Csm2 presents a binder with a mixed surface: greasy and aromatic side chains lie among several positive charges and a few negative ones, mostly on helices. A good partner has to cover the greasy patches without stranding a charge, and answer the arginines without giving up close packing. The target is the CRISPR system Cms protein Csm2 from Deinococci, possibly only one domain of it; Csm2 proteins are small subunits of type III CRISPR effector complexes.

Nothing here has been measured: the structures and the effects on binding are all computed.

Target sequence: MKEYFQDAAKGLLKPHLFDEEAQRDAKKLLSAQVTRVQVRRYFGEVRALQARFHSEKSRSGAEAFARIQPYLGLLKAKAHYGRRNNSKTNDMVTFSEFMNQCIDGVHDDKGFEAMVKYLEAVVAYFMPEAKEGR
Starting binder, a 91-residue minibinder: SEEEEYNRKVALKSLEMLIEESKDDPEMEKSFKKLYELAEDEKVPIDASVVIALSRIFLLYVWGDDEEDKKKAKEEVKSLLELLEEVRKNN

The two are predicted to dock like this:
Amino acid sequence: MKEYFQDAAKGLLKPHLFDEEAQRDAKKLLSAQVTRVQVRRYFGEVRALQARFHSEKSRSGAEAFARIQPYLGLLKAKAHYGRRNNSKTNDMVTFSEFMNQCIDGVHDDKGFEAMVKYLEAVVAYFMPEAKEGR
Amino acid sequence: SEEEEYNRKVALKSLEMLIEESKDDPEMEKSFKKLYELAEDEKVPIDASVVIALSRIFLLYVWGDDEEDKKKAKEEVKSLLELLEEVRKNN
């Protein structure tokens, strides 16, 4: 599973999370020929869940993560759903495994926010070099 | 550095995509072209924070769903322009 924190109790993120680590994961996705279309489709679901989390945080604070936690499991299932039809054996497997590792590292509200920021960083290094795809 | 040159390459490619996506939006196209000019300038160091800011703009402007996303993208572009112009002036 993905580790986001140098010190989780303090909310202290790893110092190279958003550059070196994000670049390495972006390069793995590029090497597997994951496409922009695959990432765009999935990222819409991530943004929808983030919006729900922020709404819940405004209303109930401490319970916000508990309310969205079941939908993290659904988000993992959606990454597997995209594997039913691929033109390259490893692209769908690589993407679903990447997302599983990221989601499995989320245990609380700080972890969820860290994951979303991490995904934005990975996309930053992935998007400009990726194929558009279908 | 090699890291900075990699970041500059990534940023310029991101901006090429943003310019292409803004062909029907003259004001935003002008802003992205200005960002491109700034990102080419060796006086403006390009680190991961700039690369990520451009990605966030892309996610809002191109992949965004509504007018609020477009409004946020415009605000982020203005902030990034101001930052990079200040960095260039100070170098």

The starting binder meets the target mainly through its helices 1 and 3. On helix 1, Tyr6 and Val10 lie against the target's Tyr125, Lys9 pairs with Glu129, and Met17 reaches Arg36 and Met127. On helix 3, Val51, Ser55, Phe58, Leu59 and Trp63 run along a largely apolar strip that includes the target's Ala124, Met127, Phe43 and Val39, while Arg56 forms a salt bridge with Glu120. Helix 4 adds Asp69, paired with the target's Arg47.

Each design below changes one residue of the incumbent, the best binder so far. The heading names the change, so a reader can pause there and guess.

## Position 48, alanine to serine

When you put serine in place of Ala48 into the binder, predicted affinity for the target holds, and the incumbent stays. Ala48, on helix 3, rests against the target's Asp19. Ser48 makes only light contact with Asp19, Phe18 and Tyr125. The two side chains are both small, which probably explains why so little changes.

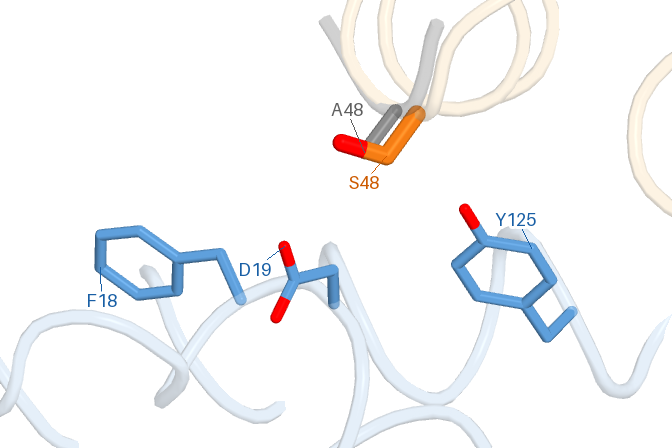
Serine in place of Ala48, with the target's Phe18, Asp19 and Tyr125; the old side chain is gray, the new one orange and the target's residues blue. Here and below, any dashes link polar atoms that lie close in one sampled model; the text follows the consensus of the predictions, so the two can differ.

## Position 70, lysine to leucine

The binder with leucine in place of Lys70 is predicted to bind the target as avidly as the incumbent, which is kept. This helix 4 residue has no lasting contact with the target, either as lysine or as leucine. Swapping a charge for a greasy side chain likely matters little to binding when neither reaches the partner.

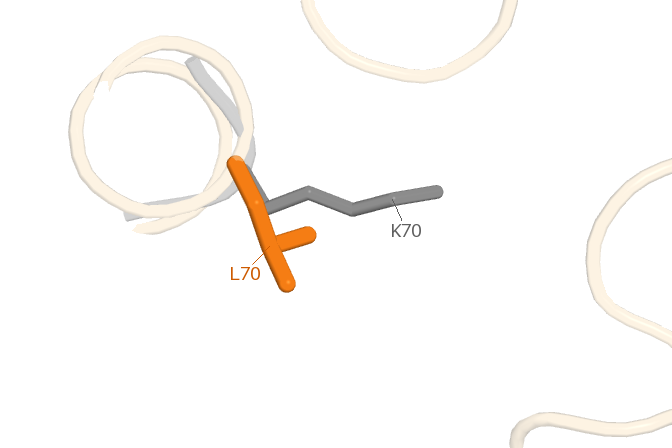
Leucine in place of Lys70, where no target residue is close enough to be drawn.

## Position 69, aspartate to glutamate

In this binder, glutamate in place of Asp69 is not predicted to alter binding, so the incumbent is unchanged. Asp69, on helix 4, holds a salt bridge with the target's Arg47, and Glu69 holds the same one. The negative charge is probably what counts here, more than the length of the side chain carrying it.

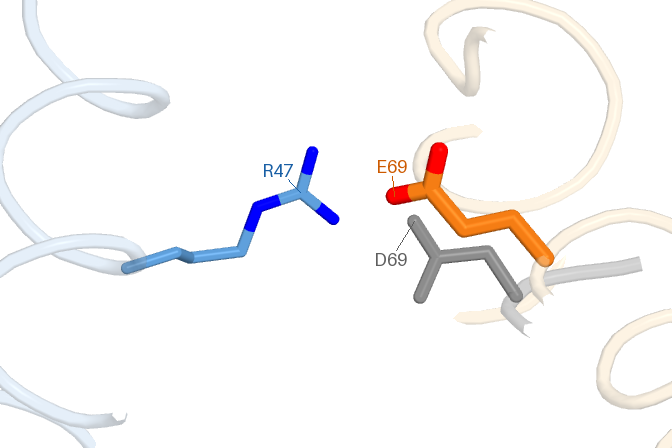
Glutamate in place of Asp69, beside the target's Arg47.

## Position 60, leucine to phenylalanine

When you put phenylalanine in place of Leu60 into the binder, predicted affinity for the target rises. Leu60, on helix 3, only grazes the target's Arg47; Phe60 lies firmly against it. Trp63 loses its contact with Met127 in the process. A plausible reason for the gain is that a larger, aromatic side chain covers the arginine better. Phe60 is carried forward in the new incumbent.

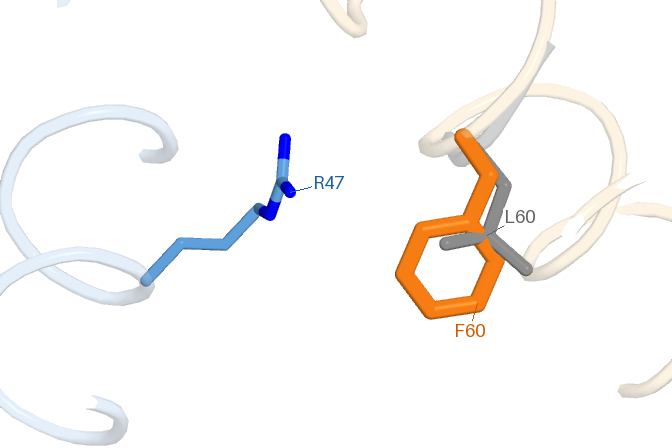
Phenylalanine in place of Leu60, against the target's Arg47.

## Position 58, phenylalanine to tyrosine

The binder with tyrosine in place of Phe58 is expected to bind the target about as avidly as the incumbent, and is not carried forward. Phe58, on helix 3, sits on the target's Met127, and Tyr58 does too. Elsewhere, Tyr6 picks up a hydrogen bond to Glu129, with no visible benefit. The aromatic ring is common to both versions, which may be why the result is level.

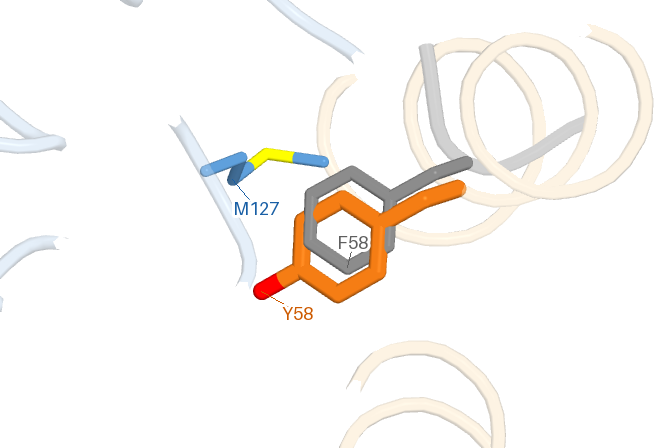
Tyrosine in place of Phe58, beside the target's Met127.

## Position 69, aspartate to tyrosine

In this binder, tyrosine in place of Asp69 reduces predicted binding, and Asp69 stays. The salt bridge with the target's Arg47 gives way to packing of Tyr69 against the same arginine. The likely cost is the lost negative charge, which glutamate preserved at this position.

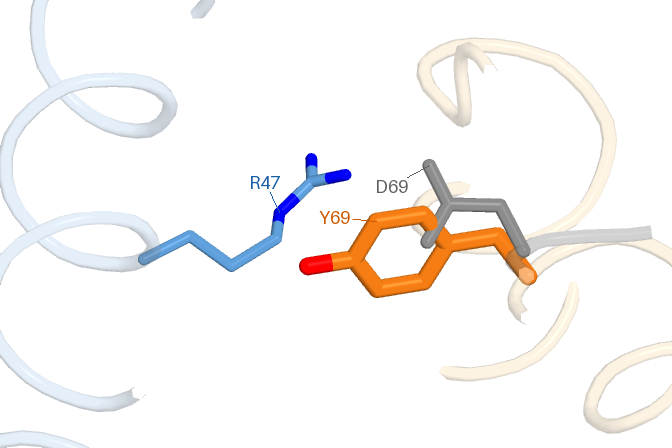
Tyrosine in place of Asp69, beside the target's Arg47.

## Position 59, leucine to isoleucine

When you put isoleucine in place of Leu59 into the binder, its affinity for the target is predicted to rise. Leu59, on helix 3, covers the target's Phe43. Ile59 keeps that contact and adds Arg47, while the neighboring Trp63 gains Phe43. Both side chains are apolar and equal in size, so the difference is presumably one of shape and fit. Ile59 joins Phe60 in the incumbent.

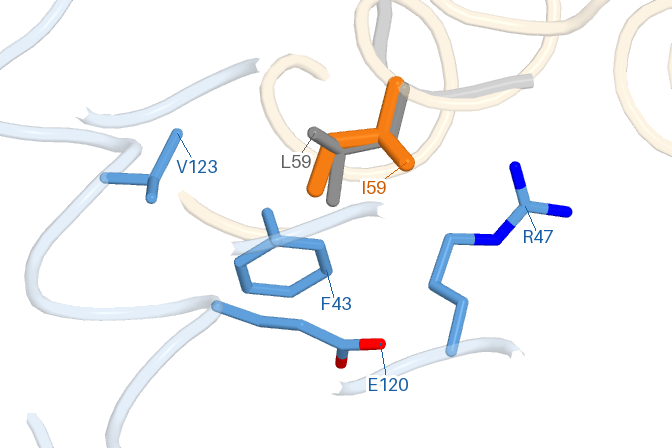
Isoleucine in place of Leu59, with the target's Phe43, Arg47, Glu120 and Val123.

## Position 48 again, alanine to serine

The binder with serine in place of Ala48, now tried alongside Phe60 and Ile59, is predicted to bind the target as avidly as the incumbent. Ala48 remains. As before, contact with Asp19 thins to a light touch shared among Phe18, Asp19 and Tyr125. The two changes on helix 3 have not made this small-for-small swap any more consequential.

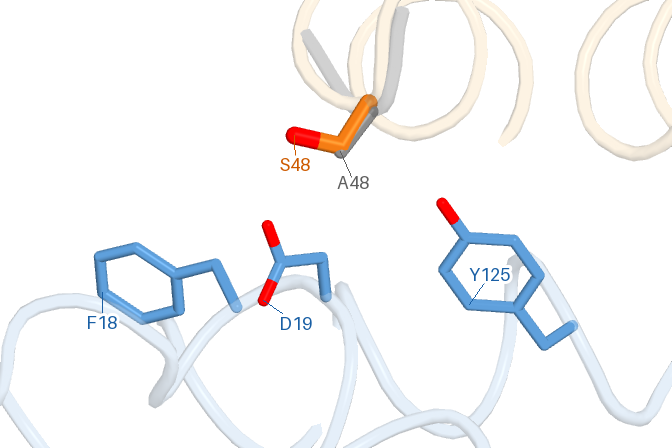
Serine in place of Ala48 in the updated binder, with the target's Phe18, Asp19 and Tyr125.

## Position 16, glutamate to aspartate

In this binder, aspartate in place of Glu16 is not predicted to alter binding, and the incumbent stands. The residue is on helix 1 but makes no stable contact with the target in either form. The charge is also the same, so there is little reason to expect a difference.

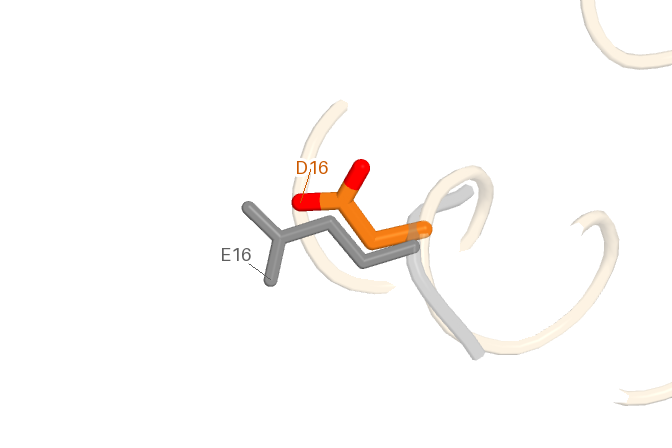
Aspartate in place of Glu16, where no target residue is close enough to be drawn.

## Position 87, valine to glutamine

When you put glutamine in place of Val87 into the binder, predicted affinity for the target holds; the incumbent is retained. Val87 is on helix 4, away from the target, and Gln87 finds no partner there either. A greasy side chain becomes a polar one, but apparently out of the interface's reach.

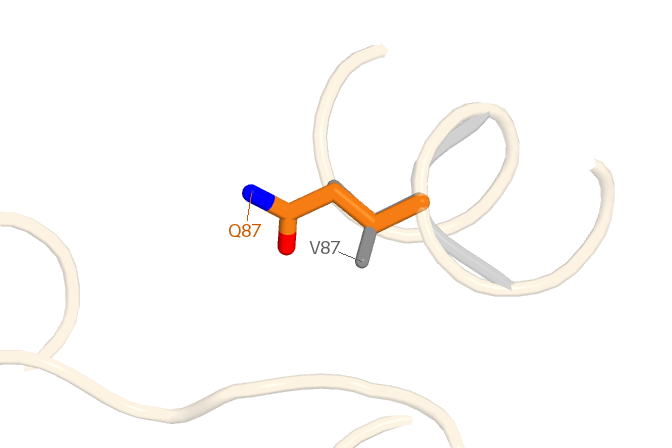
Glutamine in place of Val87, where no target residue is close enough to be drawn.

## Position 70 again, lysine to leucine

The binder with leucine in place of Lys70, repeated in the updated incumbent, is modelled to bind the target just as avidly as before. Lys70 stays. Neither side chain makes a dependable contact with the target, so distance from the interface again seems the simplest explanation.

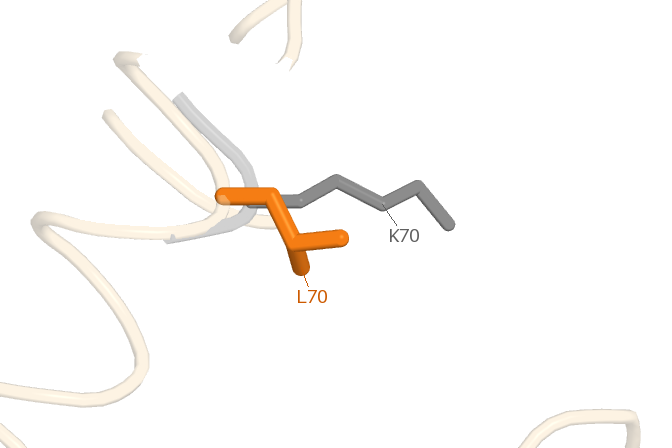
Leucine in place of Lys70 in the updated binder, where no target residue is close enough to be drawn.

## Position 6, tyrosine to arginine

In this binder, arginine in place of Tyr6 reduces predicted binding, and the substitution is dropped. Tyr6, on helix 1, lies against the target's Gln23 and Tyr125. Arg6 gives up that packing for a hydrogen bond to Gln23. Placing a positive charge where an uncharged ring had been packed is the probable fault.

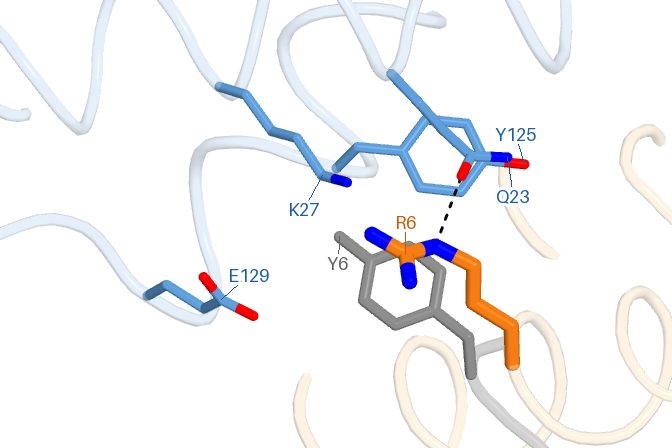
Arginine in place of Tyr6, with the target's Gln23, Lys27, Tyr125 and Glu129.

## Position 7, asparagine to glutamine

When you put glutamine in place of Asn7 into the binder, predicted affinity for the target holds, and Asn7 is kept. Asn7, on helix 1, hydrogen-bonds to the target's Tyr125. Gln7 keeps that bond and also packs against the tyrosine, while Trp63 gains Met127. Both residues carry the same amide group, which may be the part that matters; the extra contacts bring no predicted gain.

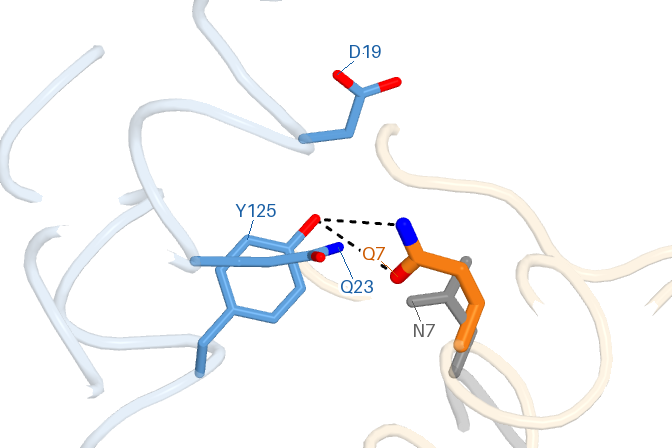
Glutamine in place of Asn7, with the target's Asp19, Gln23 and Tyr125.

## Position 58, phenylalanine to glutamate

The binder with glutamate in place of Phe58 is predicted to bind the target far less avidly than the incumbent, which stays. Phe58's packing on Met127 is replaced by a salt bridge with the target's Arg36. Met17 loses both Arg36 and Met127, and Ser55 loses its hydrogen bond to the backbone of Glu120. Tyr6, Val10 and Trp63 each gain a contact, evidently not enough. The likely problem is a charged side chain where an aromatic one had covered Met127; tyrosine kept the ring there.

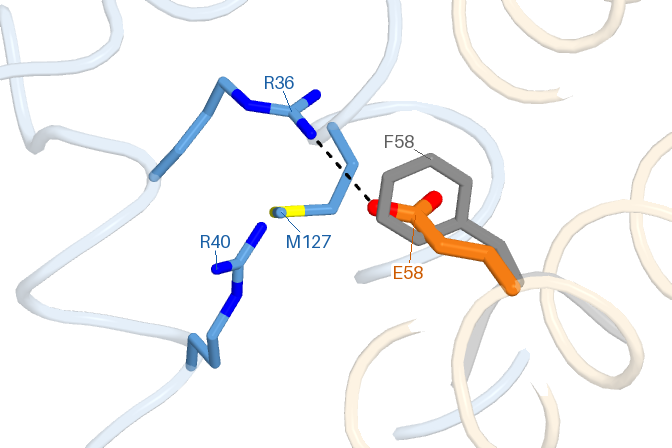
Glutamate in place of Phe58, with the target's Arg36, Arg40 and Met127.

## Position 55, serine to glycine

In this binder, glycine in place of Ser55 boosts predicted binding. Ser55, on helix 3, packs against Ala124 and hydrogen-bonds to the backbone of the target's Glu120 and Ala124. Gly55 loses those bonds and only brushes Ala124. On helix 1, however, Tyr6 gains Lys27 and a hydrogen bond to Glu129, and Val10 gains Pro128. Removing the side chain may let the surfaces settle more closely, though the contacts do not prove it. Gly55 joins Ile59 and Phe60 in the incumbent.

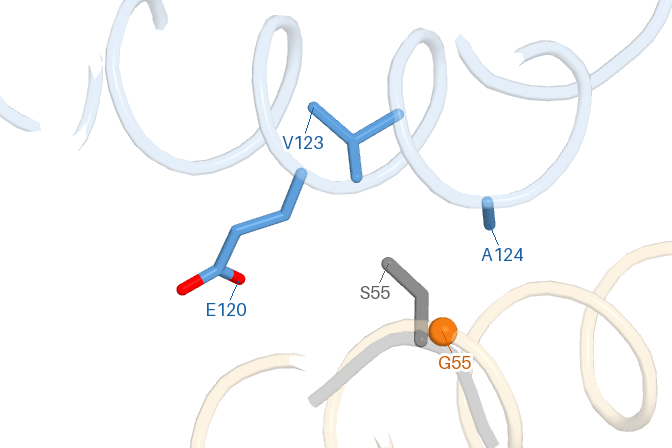
Glycine in place of Ser55, with the target's Glu120, Val123 and Ala124.

## Position 14, serine to tryptophan

When you put tryptophan in place of Ser14 into the binder, predicted affinity for the target holds, and Ser14 remains. Ser14, on helix 1, has only slight contact with Ala124, Met127 and Pro128. Trp14 packs against all three and hydrogen-bonds to the backbone of Ala124. Lys13, Ala48 and Trp63 gain contacts too, but Tyr6 loses Lys27, and Met17 and Phe58 both lose Met127. The large side chain's gains are probably offset by these losses.

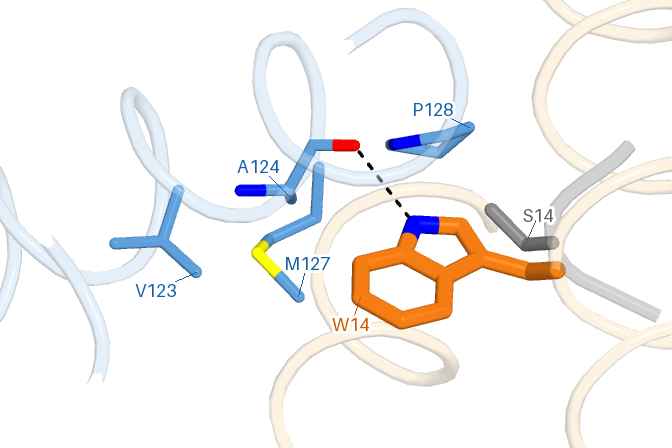
Tryptophan in place of Ser14, with the target's Val123, Ala124, Met127 and Pro128.

## Position 6, tyrosine to leucine

The binder with leucine in place of Tyr6 is predicted to bind the target about as avidly as the incumbent, so Tyr6 stays. Tyr6 now touches Gln23, Lys27 and Tyr125 and hydrogen-bonds to Glu129; Leu6 keeps only Gln23, and Val10 loses Pro128. So many lost contacts would suggest a penalty, and the contacts do not explain why none appears. Leucine is at least uncharged, unlike the arginine tried here earlier.

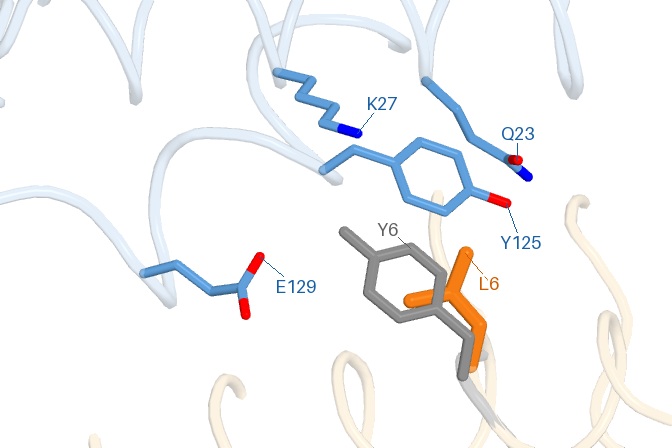
Leucine in place of Tyr6, with the target's Gln23, Lys27, Tyr125 and Glu129.

## Position 60, phenylalanine to tyrosine

In this binder, tyrosine in place of Phe60 is not predicted to alter binding, and Phe60 is kept. Both rings pack against the target's Arg47. Glu3 also moves out of the neighborhood of Asp19, relieving a pairing of like charges, without a detectable benefit. The shared aromatic ring probably accounts for the level result.

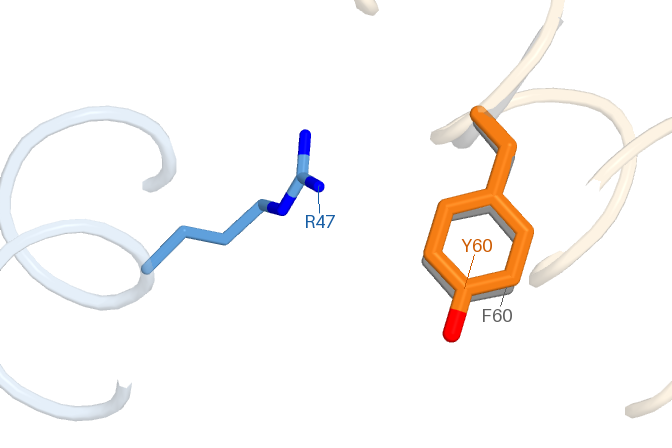
Tyrosine in place of Phe60, against the target's Arg47.

## The resulting binder

The best design overall carries Gly55, Ile59 and Phe60, and is predicted to bind far better than the starting binder.

Final binder sequence: SEEEEYNRKVALKSLEMLIEESKDDPEMEKSFKKLYELAEDEKVPIDASVVIALGRIFIFYVWGDDEEDKKKAKEEVKSLLELLEEVRKNN

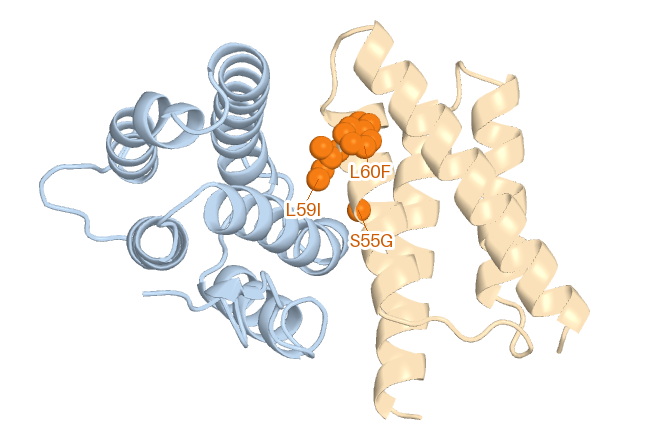
The whole final complex, with the target pale blue, the binder pale orange, and the side chains that differ from the start shown as orange spheres.

## What this target wants from a binder

The predictions favor a helix 3 that is mostly greasy and closely fitted. Position 58 needs an aromatic side chain over the target's Met127: phenylalanine and tyrosine serve equally, while glutamate is heavily penalized despite finding a salt bridge. Position 59 favors isoleucine over leucine, against Phe43 and Arg47. Position 60 favors an aromatic ring on Arg47, with or without a hydroxyl. Position 55 favors glycine over serine, perhaps because a smaller residue allows a closer fit.

Around that core, position 69 needs a negative charge for Arg47; aspartate and glutamate both work, and tyrosine does not replace them. Position 6 accepts tyrosine or leucine but not arginine, so an uncharged side chain seems the safer choice. Position 7 does equally well with either amide, each bonded to Tyr125. Small residues suffice at 48, and filling position 14 with tryptophan earns nothing.

What to avoid is trading a packed, uncharged side chain for a charged one merely because a new polar partner is within reach. Counting contacts is also a poor guide, since glycine at 55 loses hydrogen bonds and is still favored. Positions 16, 70 and 87 lie away from the target, and the changes tried there are not expected to affect binding. Two pairings of like charges remain, Glu3 near the target's Asp19 and Lys72 near its Arg47. Only the first was ever relieved, indirectly and without predicted gain, so they are open questions more than known faults.